# Substitutions in a minibinder for a quinolone resistance protein

The binder covers a broad patch of loops on its target, a quinolone resistance protein from Planococcaceae. This surface mixes aspartates and glutamates with small polar residues, aromatic rings and an arginine.

Target sequence: MPKIIEPSQHYLTTFENEEIMLEEIEANSLLKGCQIDCRFGTRQLNEVKFENCVFLTDDFTNMEFLDVIFAKCDLSNCNFAESVFYRVKFDTCKLIGSSFFRTQLKNVELLDCLLNYGTFSESKMNAVAFKDGQLNESTLQDVKLTQVTFQGMELNAADFSDTNLKGIDLSSCYFEQINLDPTLAKGLSIRHDQATAIVAILGINIQ

The 78-residue minibinder meets these loops with its first and second helices.

Starting binder sequence: SREERADAAADKLAPIKPYYRNFSAEQRRLVHDVFMFYRQGLDGNEELRQKYVAEARRLRAEDPENAAGMDEILEILR

The two are predicted to dock like this:
Amino acid sequence: MPKIIEPSQHYLTTFENEEIMLEEIEANSLLKGCQIDCRFGTRQLNEVKFENCVFLTDDFTNMEFLDVIFAKCDLSNCNFAESVFYRVKFDTCKLIGSSFFRTQLKNVELLDCLLNYGTFSESKMNAVAFKDGQLNESTLQDVKLTQVTFQGMELNAADFSDTNLKGIDLSSCYFEQINLDPTLAKGLSIRHDQATAIVAILGINIQ
Amino acid sequence: SREERADAAADKLAPIKPYYRNFSAEQRRLVHDVFMFYRQGLDGNEELRQKYVAEARRLRAEDPENAAGMDEILEILR
Repeated sequence: MPKIIEPSQHYLTTFENEEIMLEEIEANSLLKGCQIDCRFGTRQLNEVKFENCVFLTDDFTNMEFLDVIFAKCDLSNCNFAESVFYRVKFDTCKLIGSSFFRTQLKNVELLDCLLNYGTFSESKMNAVAFKDGQLNESTLQDVKLTQVTFQGMELNAADFSDTNLKGIDLSSCYFEQINLDPTLAKGLSIRHDQATAIVAILGINIQ
Repeated sequence: SREERADAAADKLAPIKPYYRNFSAEQRRLVHDVFMFYRQGLDGNEELRQKYVAEARRLRAEDPENAAGMDEILEILR
């Protein structure tokens, strides 16, 4: 298992239960129970932790997230497209319907996250772990997966078309159906009870 | 609810699935933009809708082989 480098956690300032503009957040900040809005857009967050925050903005496109933790945040239907994530952790977050379209993720952990209906399509991942969450009805089309793990994930109706799955292990995951390209699945590991879902992709009827 | 919007947006764009693999990078970006248009509840923004309509019409004209796919996007945006 590749080692994921965790975000740096040296917080010099703490904000509690305040309304704060995203572009005003200084590096090394811990935000607890805050309302986060954005007026002009911002390009970077560096060494910031959000705990139980409410986000009044849903546009996170073209941003850089460096050493960032989101803990127990609702980030559903947020647009992270074209963003870069370097040493980021999403811990127990709602990310339902959120887009990571054309993102770059390096050293990212998504733990206990709800990612249903979301997308990582056309993203590039290096040292990324999905653990104990949900990716039902999500799209991971045309994704570059380097040292990526899926552990205990719900993947029902997830779409991995155009994604090379060599060396990926889905045997700890759950799905009744899944979409993928069999020609890109050489070296994929599954459980025996997952085989019927894979065979169904070929259009073979199982009685 | 947020889950209801996410589910409804996926259903709305289902007609695109047969065409997506053959789309250019620009066409795939437009699909994503329209997807987020509905997911973020922006479908009341007529100026933004017309921006996406104009983009779909331009890409349709530039790539006749994928015109059917762009027609599906235009129907979705109607």

All complexes here are modelled, so both structures and binding outcomes are predictions rather than measurements.

## Candidate 1: D7R

In helix 1, binder D7 rests against target Y117, close to the negative charge of target E137. Would you expect D7R to loosen the binder's predicted hold?

Result: No, the modelled hold tightens greatly, and D7R is carried forward. R7 still lies against target Y117 and also hydrogen-bonds to it. Replacing a repelled negative charge with a positive one probably contributes to the gain.

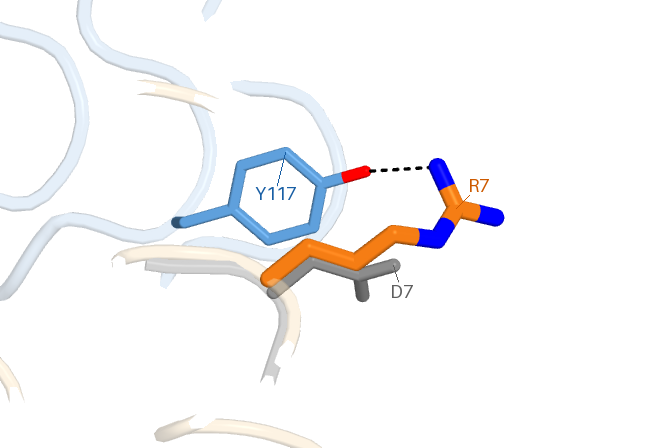
D7R beside target Y117, with the old side chain in gray, the new one in orange and the target in blue. The close-ups each come from a single predicted structure, whose polar contacts are dashed; the text goes by what most predictions agree on, which may be fewer bonds.

## Candidate 2: H32L

In helix 2, binder H32 hydrogen-bonds to target S99 and nestles against target S99 and F101. Does H32L strengthen predicted binding?

Result: No, predicted binding gets far weaker, so H32 stays. The variant cannot be placed reliably on the target, leaving its contacts unknown. Leucine's side chain cannot form a hydrogen bond, which may be part of the problem.

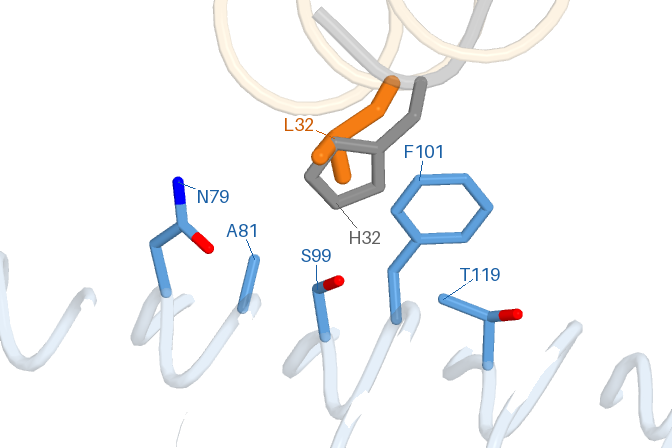
H32L with target N79, A81, S99, F101 and T119.

## Candidate 3: R7L

Say we engineer R7L into the binder, replacing the arginine that touches and hydrogen-bonds to target Y117. Gain, loss, or no real change in computed binding?

Result: A computed loss, and R7 is retained. L7 keeps the packing against target Y117 without the hydrogen bond, and binder R29 loses its packing against target E82. Nonpolar contact alone seems a poor replacement for a positive side chain near an acidic patch.

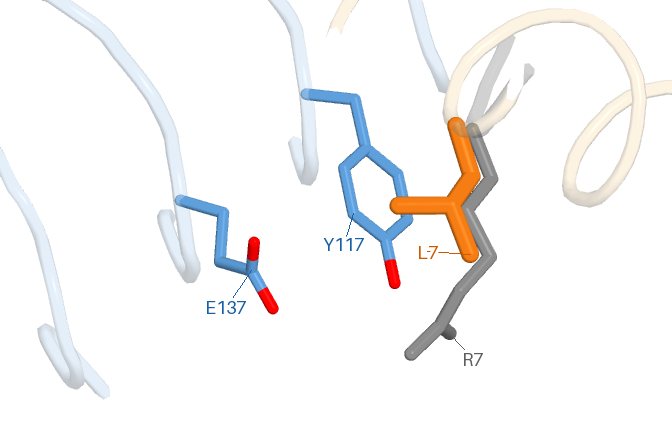
R7L with target Y117 and E137.

## Candidate 4: A25K

Binder A25, in helix 2, hydrogen-bonds through its backbone to target R102. Is A25K predicted to leave the target bound more firmly than the best design so far does?

Result: Yes, more firmly in the model, and A25K is kept. K25 preserves the backbone bond and leans against target R102, while binder R39 gains a backbone hydrogen bond to target N77. Lysine's long hydrocarbon stem may supply enough packing to outweigh the nearness of like charges.

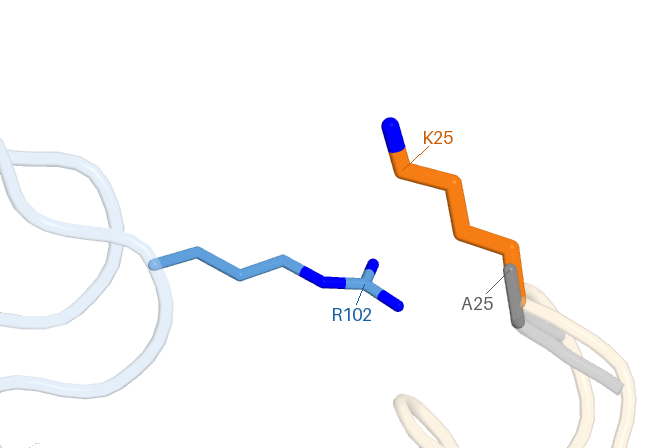
A25K next to target R102.

## Candidate 5: M36S

Binder M36 extends from helix 2 to lie against target N79 and S99. If you try M36S, what prediction for binding do you anticipate?

Result: A predicted decline, so M36 remains. S36 only grazes target N79. Binder H32 loses its packing against target S99, and binder R39 its hydrogen bond to target Y117, although helix 1 picks up some packing. Serine is probably too short to fill methionine's space.

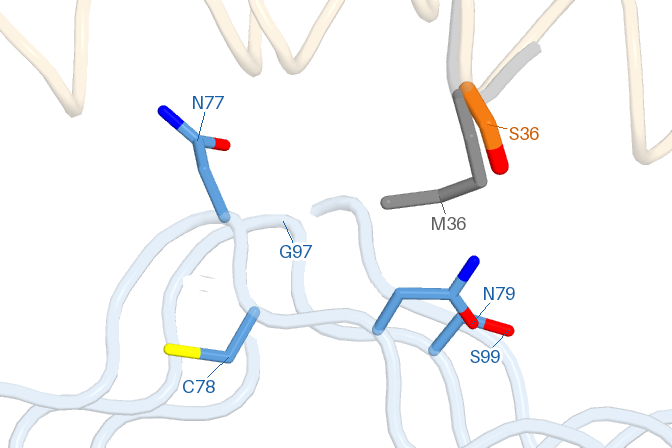
M36S among target N77, C78, N79, G97 and S99.

## Candidate 6: H32F

The ring of binder H32 touches target S99 and F101 and hydrogen-bonds to that serine. Would you expect H32F to loosen the modelled hold on the target?

Result: Yes, the predicted hold loosens sharply, and histidine stays. F32 contacts target F101, T119 and S121 but loses the connection to target S99. Together with the leucine result, this suggests that the site needs histidine's polar fit, which hydrophobic bulk does not replace.

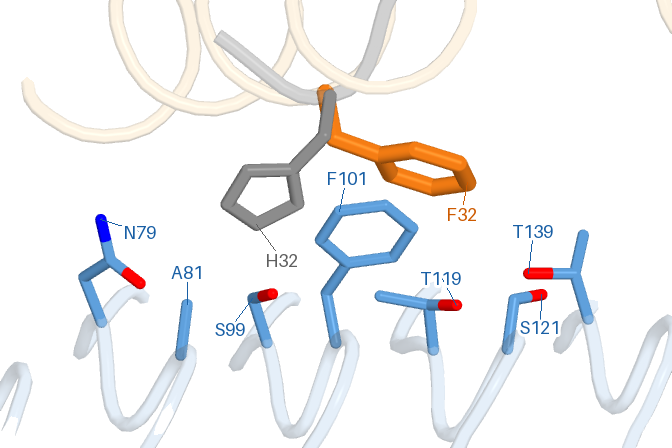
H32F with nearby target residues, including S99, F101, T119 and S121.

## Candidate 7: R29E

Binder R29, in helix 2, forms a salt bridge with target E82, touches target F101 and sits near the like charge of target R102. Does R29E strengthen computed binding?

Result: No, computed binding stays about the same, and R29 is retained. E29 pairs with target R102 but now faces the like charge of target E82. The contact with target F101 disappears, as does binder R39's backbone bond to target N77. With both charges nearby, reversal apparently trades one attraction and repulsion for another.

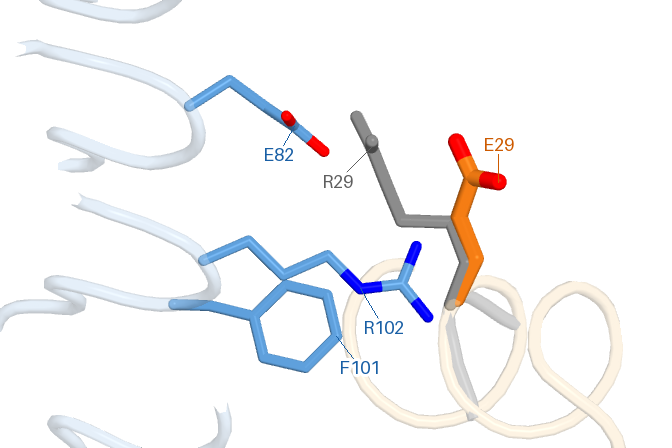
R29E with target E82, F101 and R102.

## Candidate 8: R7W

In the best design so far, binder R7 lies against target Y117. Say we introduce R7W: gain, loss, or no real change in predicted binding?

Result: A large predicted loss, so R7 stays. W7 still touches target Y117, but binder A6 no longer does. Binder R39 loses its backbone bond to target N77, while binder R28 gains a salt bridge with target D162. The bulky, uncharged ring may disturb the seating of helix 1 as well as remove a useful charge.

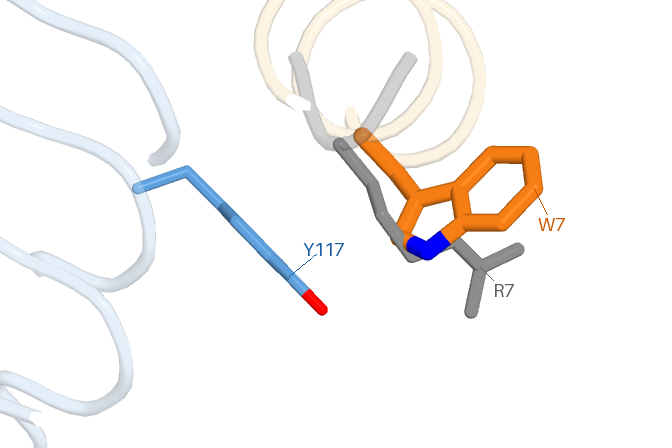
R7W beside target Y117.

## Candidate 9: R28M

Binder R28, in helix 2, makes salt bridges with target E122 and D142. Do you think R28M leaves the target bound more firmly in the model than the best design so far does?

Result: No, it is predicted to be bound less firmly, and R28 remains. M28 merely brushes target F101, E122 and Q141. Binder Y20 and K25 lose packing, while binder A6 and A10 gain some. The likeliest cost is the salt bridges, which neutral methionine cannot make.

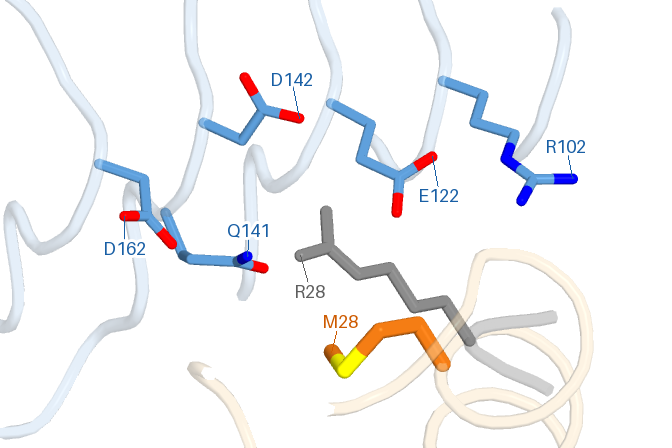
R28M with target R102, E122, Q141, D142 and D162.

## Candidate 10: R39Y

Binder R39, in helix 2, rests on target G97 and Y117 and hydrogen-bonds to the latter's backbone, while its own backbone bonds to target N77. What computed outcome would you anticipate for R39Y?

Result: Essentially no change in predicted binding, so the substitution is not adopted. Y39 reproduces those contacts and adds packing against target N77. Arginine's positive charge therefore seems dispensable here.

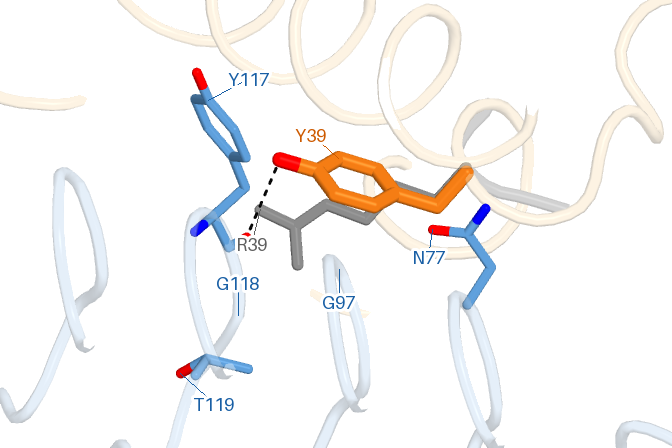
R39Y with target N77, G97, Y117, G118 and T119.

## Candidate 11: Q40K

Binder Q40, in helix 2, touches target D58 and hydrogen-bonds to the backbone of target D58 and N77. Would you expect Q40K to loosen the predicted hold?

Result: Yes, the modelled hold loosens, and Q40 stays. K40 forms a salt bridge with target D58 but gives up glutamine's hydrogen bonds, and binder R2 and R39 lose their backbone bonds to target N77. A new charge pair apparently cannot make up for the amide's fit to the target backbone.

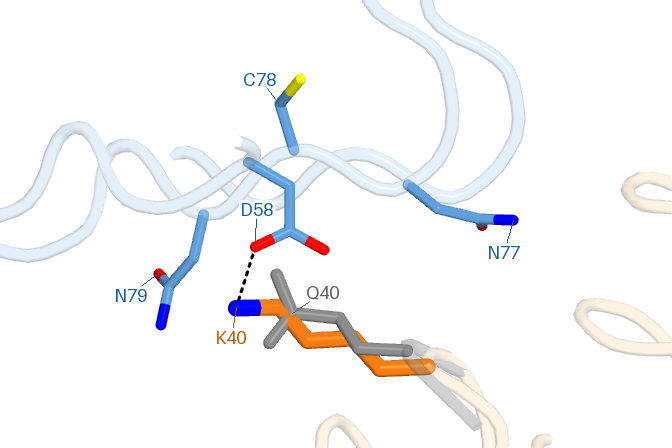
Q40K with target D58, N77, C78 and N79.

## Candidate 12: D11R

Binder D11, in helix 1, has no consistent contact with the target. Does D11R strengthen modelled binding?

Result: Yes, it strengthens predicted binding and is carried forward. R11 reaches target E137 to form a salt bridge. Binder A6 and A10 settle against target I96 and Y117 respectively, and binder K17 pairs with target D159. The longer, positive side chain plausibly draws helix 1 onto this acidic region.

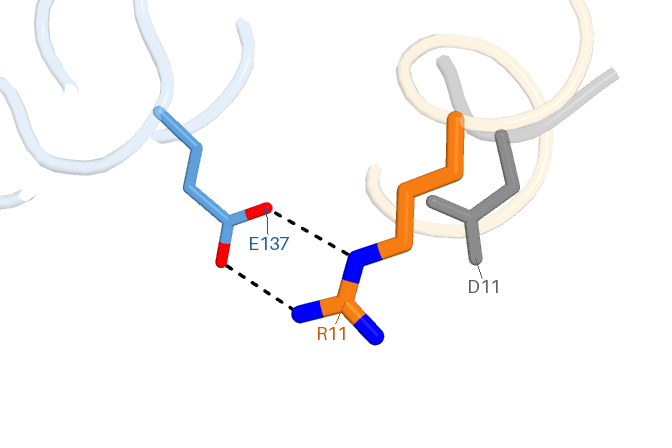
D11R next to target E137.

## Candidate 13: R2A

At the start of helix 1, binder R2 has a salt bridge with target D74 and a hydrogen bond from its backbone to target N77. Say we make R2A: gain, loss, or no real change in expected binding?

Result: No real change is predicted, and R2 is retained. A2 keeps the backbone bond but loses the salt bridge. A charge pair so near the chain end may be mobile and exposed to water, and so contribute little.

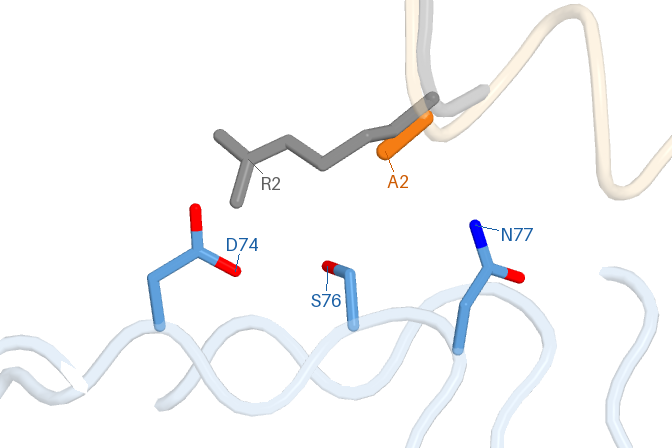
R2A with target D74, S76 and N77.

## Candidate 14: R7K

Binder R7 continues to rest against target Y117. Is R7K predicted to hold the target more firmly than the best design so far does?

Result: No, about as firmly in the model, so R7 remains. K7 makes the same contact with target Y117. Since aspartate, leucine and tryptophan all fare worse than arginine, the position appears to favor a long, flexible, positive side chain.

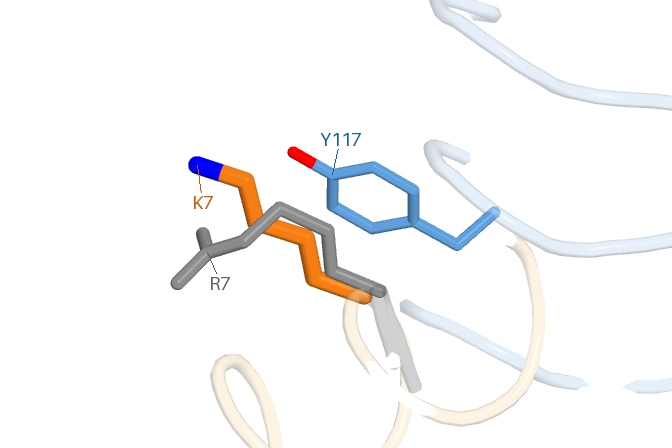
R7K beside target Y117.

## Candidate 15: R39V

Binder R39 now touches target G97, hydrogen-bonds to the backbone of target G97 and Y117, and bonds through its own backbone to target N77. If you try R39V, what do you anticipate for computed binding?

Result: A predicted improvement, and R39V is kept. V39 retains the backbone bond to target N77 and packs against that residue, giving up arginine's other contacts. The contacts alone do not explain the gain, since tyrosine also packs there without benefit. A compact side chain may simply be easier to accommodate.

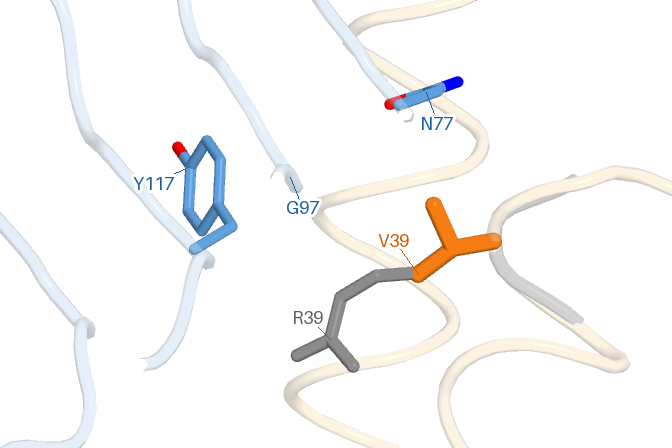
R39V with target N77, G97 and Y117.

## What this target wants from a binder

The best design overall carries D7R, D11R, A25K and R39V. It is predicted to bind far better than the starting design, with a confidently modelled interface.

Final binder sequence: SREERARAAARKLAPIKPYYRNFSKEQRRLVHDVFMFYVQGLDGNEELRQKYVAEARRLRAEDPENAAGMDEILEILR

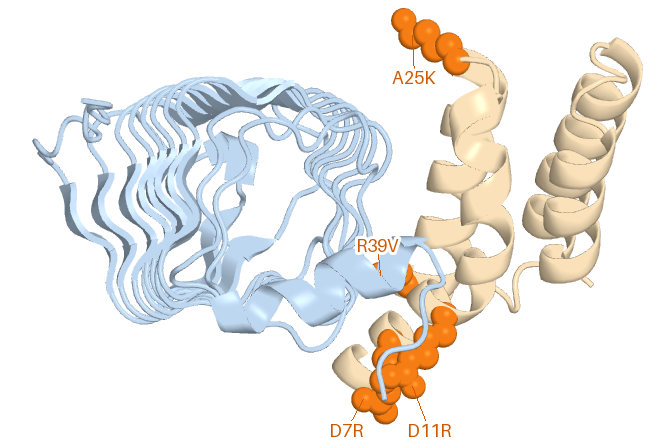
The whole final complex, with the target in pale blue, the binder in pale orange and the side chains changed by D7R, D11R, A25K and R39V as orange spheres.

Along binder helix 1, the predictions favor long, positive side chains facing target Y117 and E137: arginine or lysine at position 7, and arginine at 11. They disfavor aspartate at either position, and leucine or especially tryptophan at 7.

In binder helix 2, they favor histidine at 32 for its polar fit to target S99, methionine's reach at 36, arginine at 28 to pair with target E122 and D142, and glutamine at 40 to bond with the target backbone. Lysine does better than alanine at 25, and compact valine better than arginine at 39. Binder positions 2 and 29 look more forgiving, tolerating alanine and glutamate respectively.

The predictions argue against hydrophobic replacements at binder positions 28 and 32, against shrinking 36 to serine, and against trading the hydrogen bonds at 40 for a salt bridge. Although this surface is rich in acidic residues, positive charge is expected to help only where it suits the local geometry.